Substitutions in a nanobody against a Sphingobium TonB C-terminal domain-containing protein

Target sequence: MMKSKAIALSLWCCIFAGTAQAQQSVMDDYPPQALRDGREGTTEFRLLISTLGGVDDCIITASSGHDDLDEATCNRLKRRARFTPAKDAQGTPIPDTYSGHFTWRIAR

Starting nanobody: EVQLVESGGGLVQTGDSLRLSCAASGSLSSTDIMAWFRQAPGKQRELVARVLRNGDPYYADFAKVRFTISRDTAKQTVYLQMSSLRPEDTAVYYCAVFGRSPDYWGQGTQVTVSS

A model of the two together, with the target as the first chain:
Amino acid sequence: MMKSKAIALSLWCCIFAGTAQAQQSVMDDYPPQALRDGREGTTEFRLLISTLGGVDDCIITASSGHDDLDEATCNRLKRRARFTPAKDAQGTPIPDTYSGHFTWRIAR
Amino acid sequence: EVQLVESGGGLVQTGDSLRLSCAASGSLSSTDIMAWFRQAPGKQRELVARVLRNGDPYYADFAKVRFTISRDTAKQTVYLQMSSLRPEDTAVYYCAVFGRSPDYWGQGTQVTVSS
């Protein structure tokens, strides 16, 4: 069974995290109170990935320590993350999960 | 290794209720998610509901009102109570466990809802 792969805003895209558009989308999504307070952190999550490559559900597996950053993580992923669907042995798309993390940092 | 055995499927009439059960053999971890999916002929498999070890449920939009997922952690069993069944609920219903590789799937149980 092939695992789901992220297509847009993938972990690969996060590794290349230098694109102006990717950086702007993170700042657009940053919770305003967290930004004003200078709060940062890393949310760990697990996603349920549909056969269409979208995110059916987002489960926080480890909190960033800030509820608003955790909520923003899941909201961002539901809106922006897209995956290549996992496939069964017959090549048919099948649901899967993806575990990852997202770090909120304030650009300097 | 985990094995999943579904039961409770069958042929019912529109408006009936049905309860599906799925028991897992082998050890589940504290982070494992138990879920129900369904697949109608010619359609892709879709999430119905999932439940965390602590009992926290999530439902697809079509299931929110009419279906209830629950979990007995001691028995390693997940249930799907389906109410007010409609012909479009006709599908093979699959139990799944996600959490660590590999994911586990049951063989499915047929639910058929006649007009």

The site comprises target strand residues R46, L48, D56, D57, I59, D96 and T97, and loop residues T51 and P93 to P95. The nanobody reaches it with all three CDR loops and with its framework, where F37, R45 and W105 lie against target P95. Numbering runs sequentially along each chain, without an antibody scheme, and substitutions are always in the binder. All structures and binding effects here are computed predictions, not experimental findings.

1. Q: Binder Y58, in CDR2, rests on target D56 and D57 and hydrogen-bonds to the D56 backbone, while binder N54 and P57 make no lasting contact. What does N54D/P57K/Y58F do to the starting design? A: Predicted affinity rises, and this variant becomes the current lead. F58 keeps the ring contacts without the hydrogen bond, and binder D54 and K57 stay clear of the target. The contacts do not explain the gain.

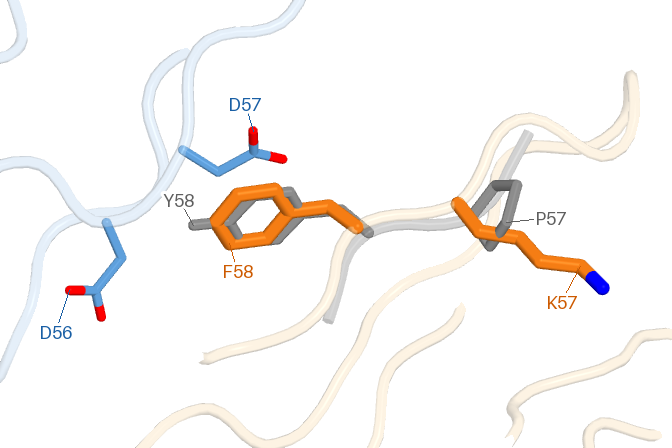
Y58F and P57K near target D56 and D57, with old side chains gray, new ones orange and target residues blue. In every panel, a dashed line is a polar contact in that particular model; a bond that most other predictions lack is treated as absent in the text.

2. Q: Binder R50, in CDR2, forms a salt bridge with target D57 and lies against L48 and I59. In CDR3, F98 touches target L48 and T97, and D103 sits near the like-charged target D96. How does R50K/F98L/D103E fare? A: It ranks far worse, with no reliable binding arrangement. Lysine keeps the charge but lacks arginine's flat guanidinium group, leucine gives up a ring, and glutamate remains acidic. Any of these could contribute.

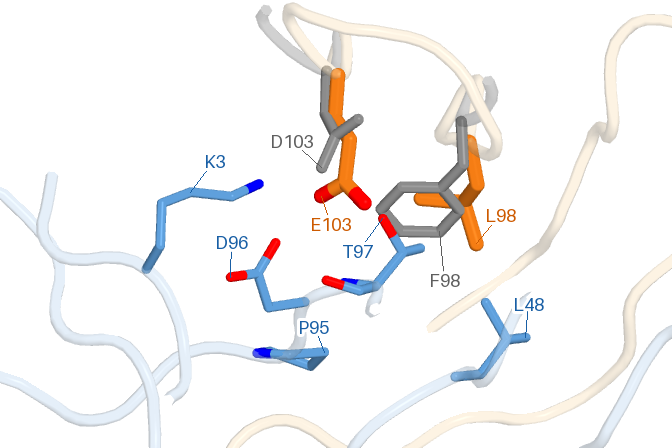
D103E and F98L overlaid on the lead's pose, near target L48, D96 and T97.

3. Q: R50Y/F58N/G99Y replaces that same arginine, the ring on target D56 and D57, and a CDR3 glycine that only grazes target R46. What follows? A: The variant is much less likely to bind, by the model, and has no dependable placement. Losing the salt bridge, losing the ring and adding bulk at binder position 99 are all plausible causes.

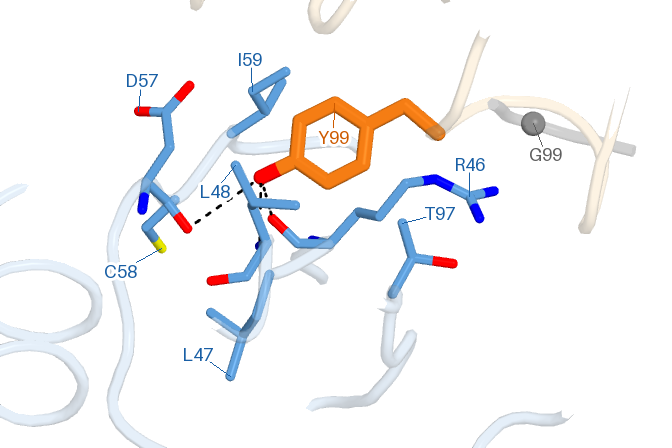
G99Y with nearby target residues, including R46, L48 and T97.

4. Q: In the current lead, T31 of CDR1 just brushes target R46. What is the effect of T31D? A: The substitution is predicted to be beneficial and is carried forward. D31 forms a salt bridge with target R46. Pairing opposite charges may account for the gain, though one comparison cannot show that the design depends on it.

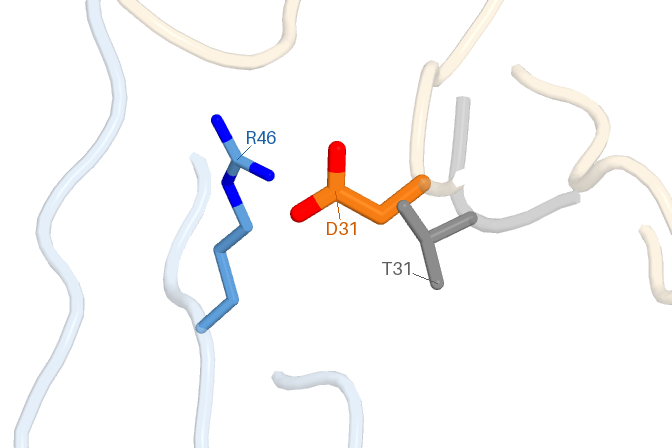
T31D beside target R46.

5. Q: Binder R50 contacts target L48, D57 and I59, whereas P102 in CDR3 has no regular partner. Where does R50Y/P102G rank? A: Far below the current lead, and the model cannot place it with confidence. Tyrosine offers a flat surface but no positive charge for target D57. Glycine might also loosen CDR3, so the cause is not isolated.

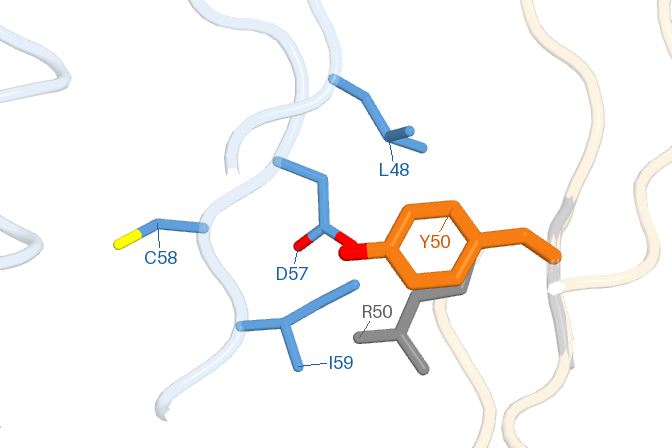
R50Y overlaid on the lead's pose, near target L48, D57 and I59.

6. Q: R50K/L52Y/G99H changes the partner of target D57, a CDR2 leucine resting on target I59, and the glycine at the edge of target R46. What does the model make of it? A: This is a much poorer predicted binder, again without a trustworthy pose. The two larger side chains may crowd the interface. However, every variant lacking R50 has so far fared this way, even those retaining its charge.

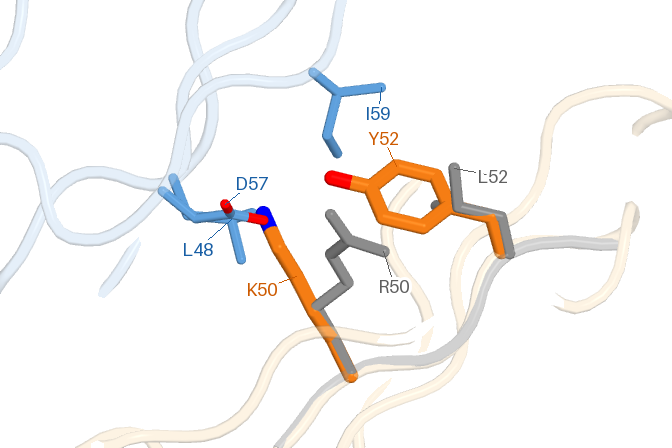
R50K and L52Y overlaid on the lead's pose, near target L48, D57 and I59.

7. Q: Binder D31 pairs with target R46, while P102 and Y104 in CDR3 have no persistent contacts. What happens with D31T/P102A/Y104E? A: Predicted affinity is about unchanged, and the current lead stays. T31 makes only marginal contact with target R46, as does E104 with target K3, and A102 finds no partner. Either the salt bridge matters less than variant 4 suggests or the other substitutions offset its loss.

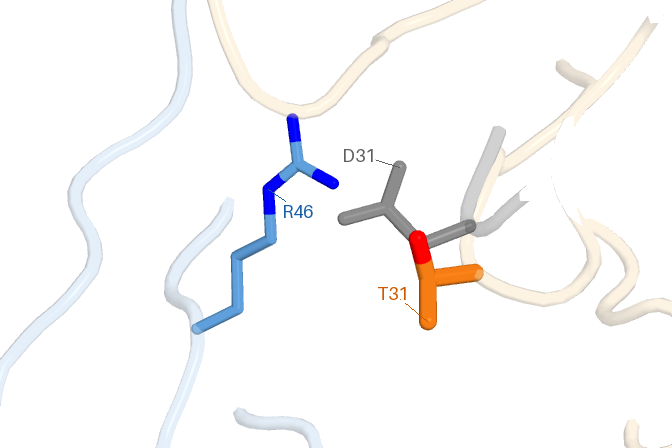
D31T beside target R46.

8. Q: R100 in CDR3 holds no steady contact with the target. What comes of R100G? A: It is predicted to be neutral and is not kept. G100 makes no lasting contact either. Removing a large, charged side chain probably costs little here because it has no partner.

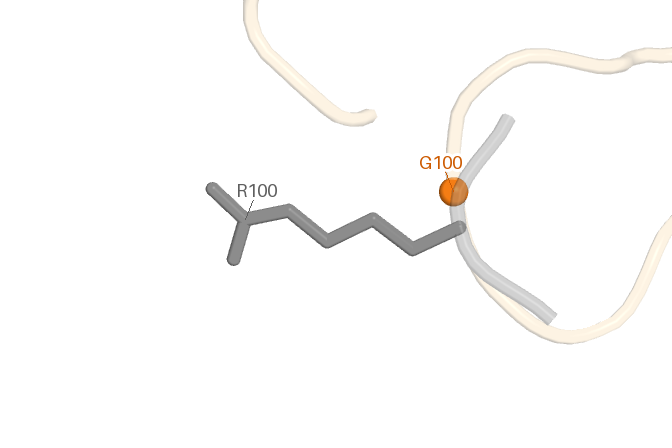
R100G, with no target residue close enough to draw.

9. Q: What does D31Q, on its own, do at the binder position that forms a salt bridge with target R46? A: The variant ranks about level with the current lead, which stays. Q31 scarcely reaches target R46, and the salt bridge is gone. Together with variant 7, this suggests that the charge pair is dispensable, despite the earlier gain over threonine.

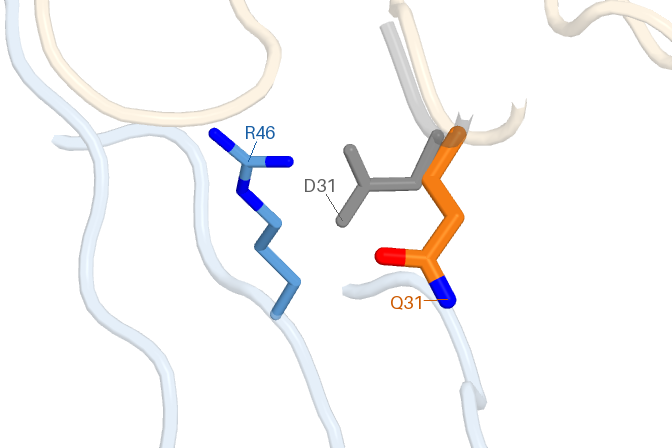
D31Q beside target R46.

10. Q: In CDR3, F98 lies on target L48 and T97, S101 has no regular partner, and D103 is close to target D96. How does F98Y/S101Q/D103L compare? A: Predicted affinity falls sharply. Y98 keeps both contacts, Q101 makes a backbone hydrogen bond with target R46, and L103 rests against target D96. Elsewhere, binder F37 gains target L48, but binder R50 loses it and binder I33 loses target R46. That rearrangement, or a nonpolar side chain against an acid, may outweigh the new contacts.

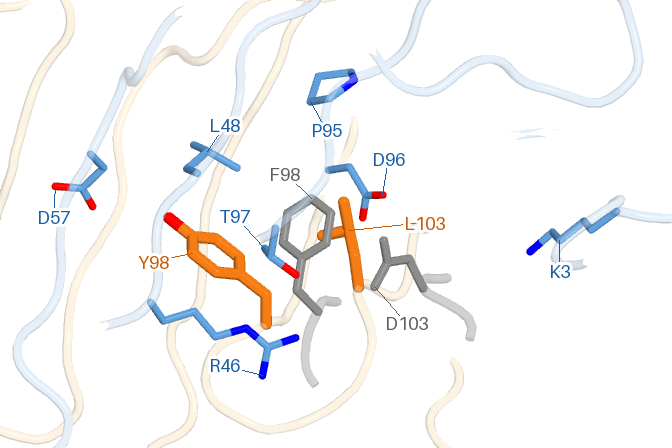
F98Y and D103L with nearby target residues, including L48, D96 and T97.

11. Q: Binder R50 spans target L48 and I59 and pairs with D57. What is the result of R50Q alone? A: The substitution is predicted to be strongly deleterious, leaving no credible pose. Glutamine can hydrogen-bond but is shorter and uncharged. This isolates position 50, and its loss could be enough to explain variants 2, 3, 5 and 6. The site appears to need arginine's combination of charge, reach and flat shape, although lysine is only tried alongside other substitutions.

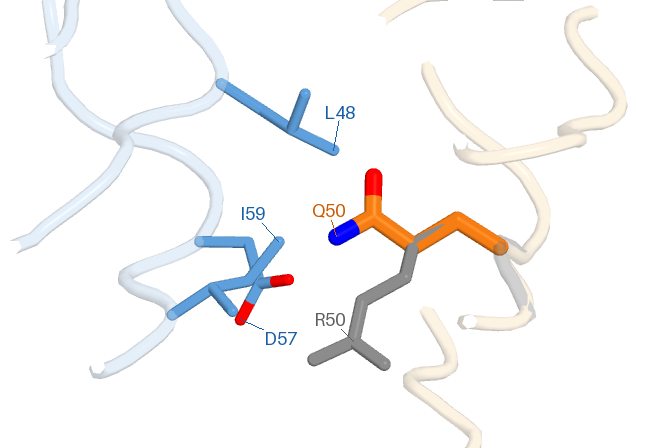
R50Q overlaid on the lead's pose, near target L48, D57 and I59.

12. Q: Y104, at the end of CDR3, makes no sustained target contact. What does Y104F do? A: Predicted affinity holds roughly steady, and the substitution is set aside. F104 is likewise unengaged, so the tyrosine hydroxyl seems to add little.

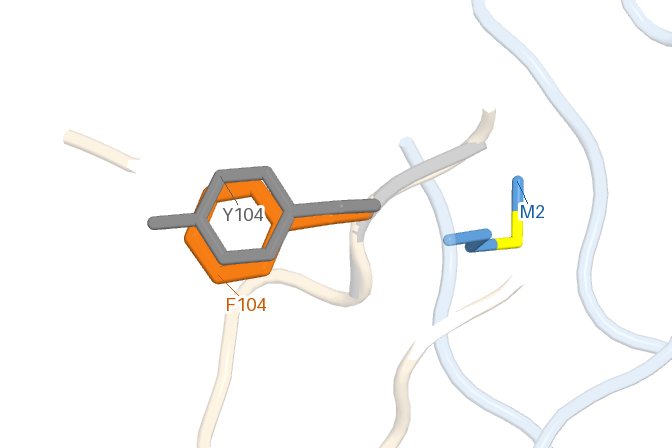
Y104F near target M2.

13. Q: Binder G99 grazes target R46, and binder D103 faces the negative charge of target D96. How does G99S/D103N fare? A: It ranks better and becomes the current lead. N103 hydrogen-bonds to target D96, and binder S99 and F98 both gain backbone hydrogen bonds with target R46, while F98 leaves target L48. Asparagine is about the size of aspartate but can donate a hydrogen bond, plausibly turning repulsion into attraction. Neither substitution is tested alone, so the credit belongs to the pair.

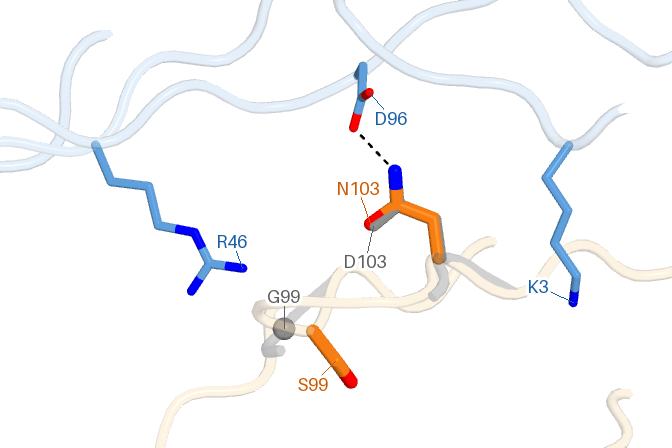
D103N and G99S near target K3, R46 and D96.

14. Q: Binder F58 covers target D56 and D57, and binder S99 has its backbone hydrogen bond with target R46. What follows from F58M/S99V? A: The variant is about as likely to bind, by the model, and is not adopted. M58 touches only target D57, and V99 hardly meets target R46. Binder R100 now hydrogen-bonds to target S99 but also approaches the like-charged target R46. These shifts may balance, and neither the ring nor the serine looks essential.

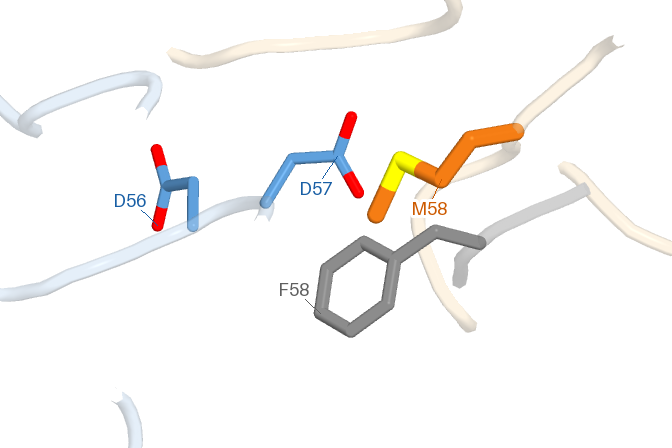
F58M beside target D56 and D57.

15. Q: Binder F98 and S99 make backbone hydrogen bonds with target R46, F98 also touches target D96 and T97, and binder N103 bonds to D96. What does F98P/S99R/N103G bring? A: A far poorer predicted binder, whose position on the target is uncertain. Proline removes a ring and a backbone NH, arginine puts positive charge near target R46, and glycine has no side chain for target D96. Their separate effects are unknown.

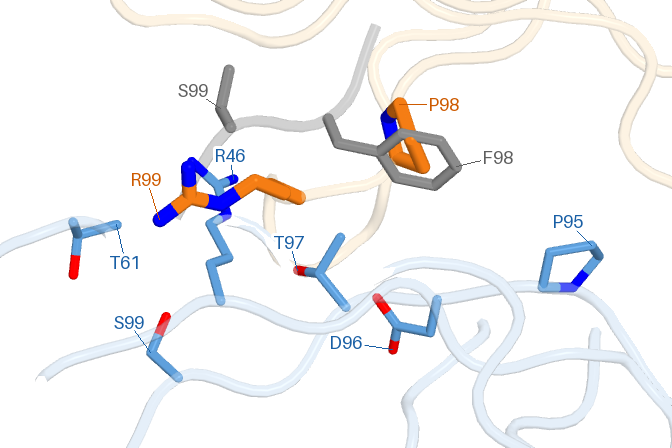
S99R and F98P overlaid on the lead's pose, near target R46, D96 and T97.

16. Q: Binder F58 lies against target D56 and D57. What happens when F58Y restores the original tyrosine? A: The ranking is essentially unchanged, so F58 stays. Y58 keeps both contacts and regains the hydrogen bond to the target D56 backbone. That bond seems to add little, perhaps because it only replaces bonds to water. This also hints that Y58F is not the source of the gain in variant 1.

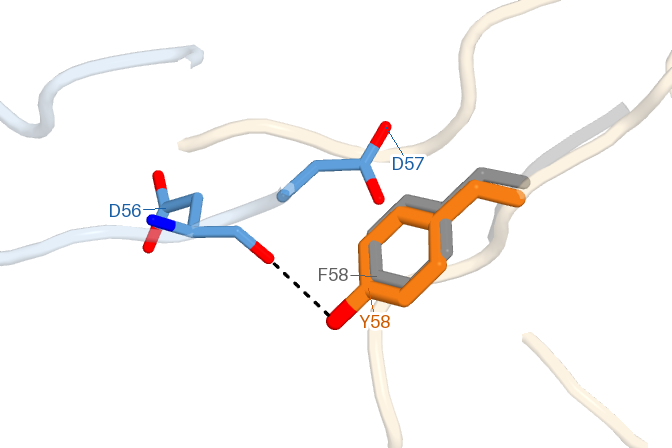
F58Y beside target D56 and D57.

The best design overall is variant 13, carrying T31D/N54D/P57K/Y58F/G99S/D103N. It ranks far better than the start, and its predicted interface is confident. In this model, binder D31 meets target R46 through a backbone hydrogen bond rather than a salt bridge.

Final nanobody: EVQLVESGGGLVQTGDSLRLSCAASGSLSSDDIMAWFRQAPGKQRELVARVLRDGDKFYADFAKVRFTISRDTAKQTVYLQMSSLRPEDTAVYYCAVFSRSPNYWGQGTQVTVSS

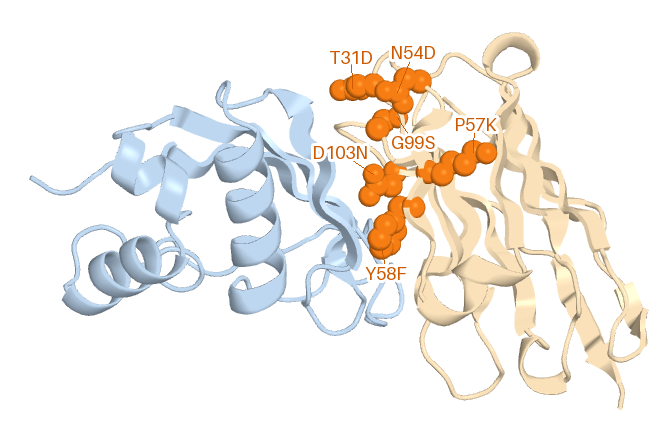
The final complex, with the target pale blue, the binder pale orange and side chains that differ from the start as orange spheres.

What does this target want from a binder? The predictions most clearly favor arginine at binder position 50, paired with target D57 and lying across L48 and I59. Around it, the lead keeps nonpolar I33 and L52 on target I59, L47 on target L48, and F37 and W105 on the target's P95 loop, though their individual contributions are not tested.

In CDR3, the predictions favor phenylalanine at 98 and a small residue at 99, with backbone hydrogen bonds to target R46, together with a neutral hydrogen-bond donor at 103 for target D96. Aspartate suits binder position 31, but glutamine does about as well. Position 58 accepts phenylalanine or tyrosine, and apparently methionine, while 100 and 104 tolerate the changes tried.

Above all, the predictions argue against replacing R50. They also suggest avoiding bulky residues at 99, replacements for F98, and acidic or nonpolar side chains facing target D96, although that evidence comes only from combined substitutions.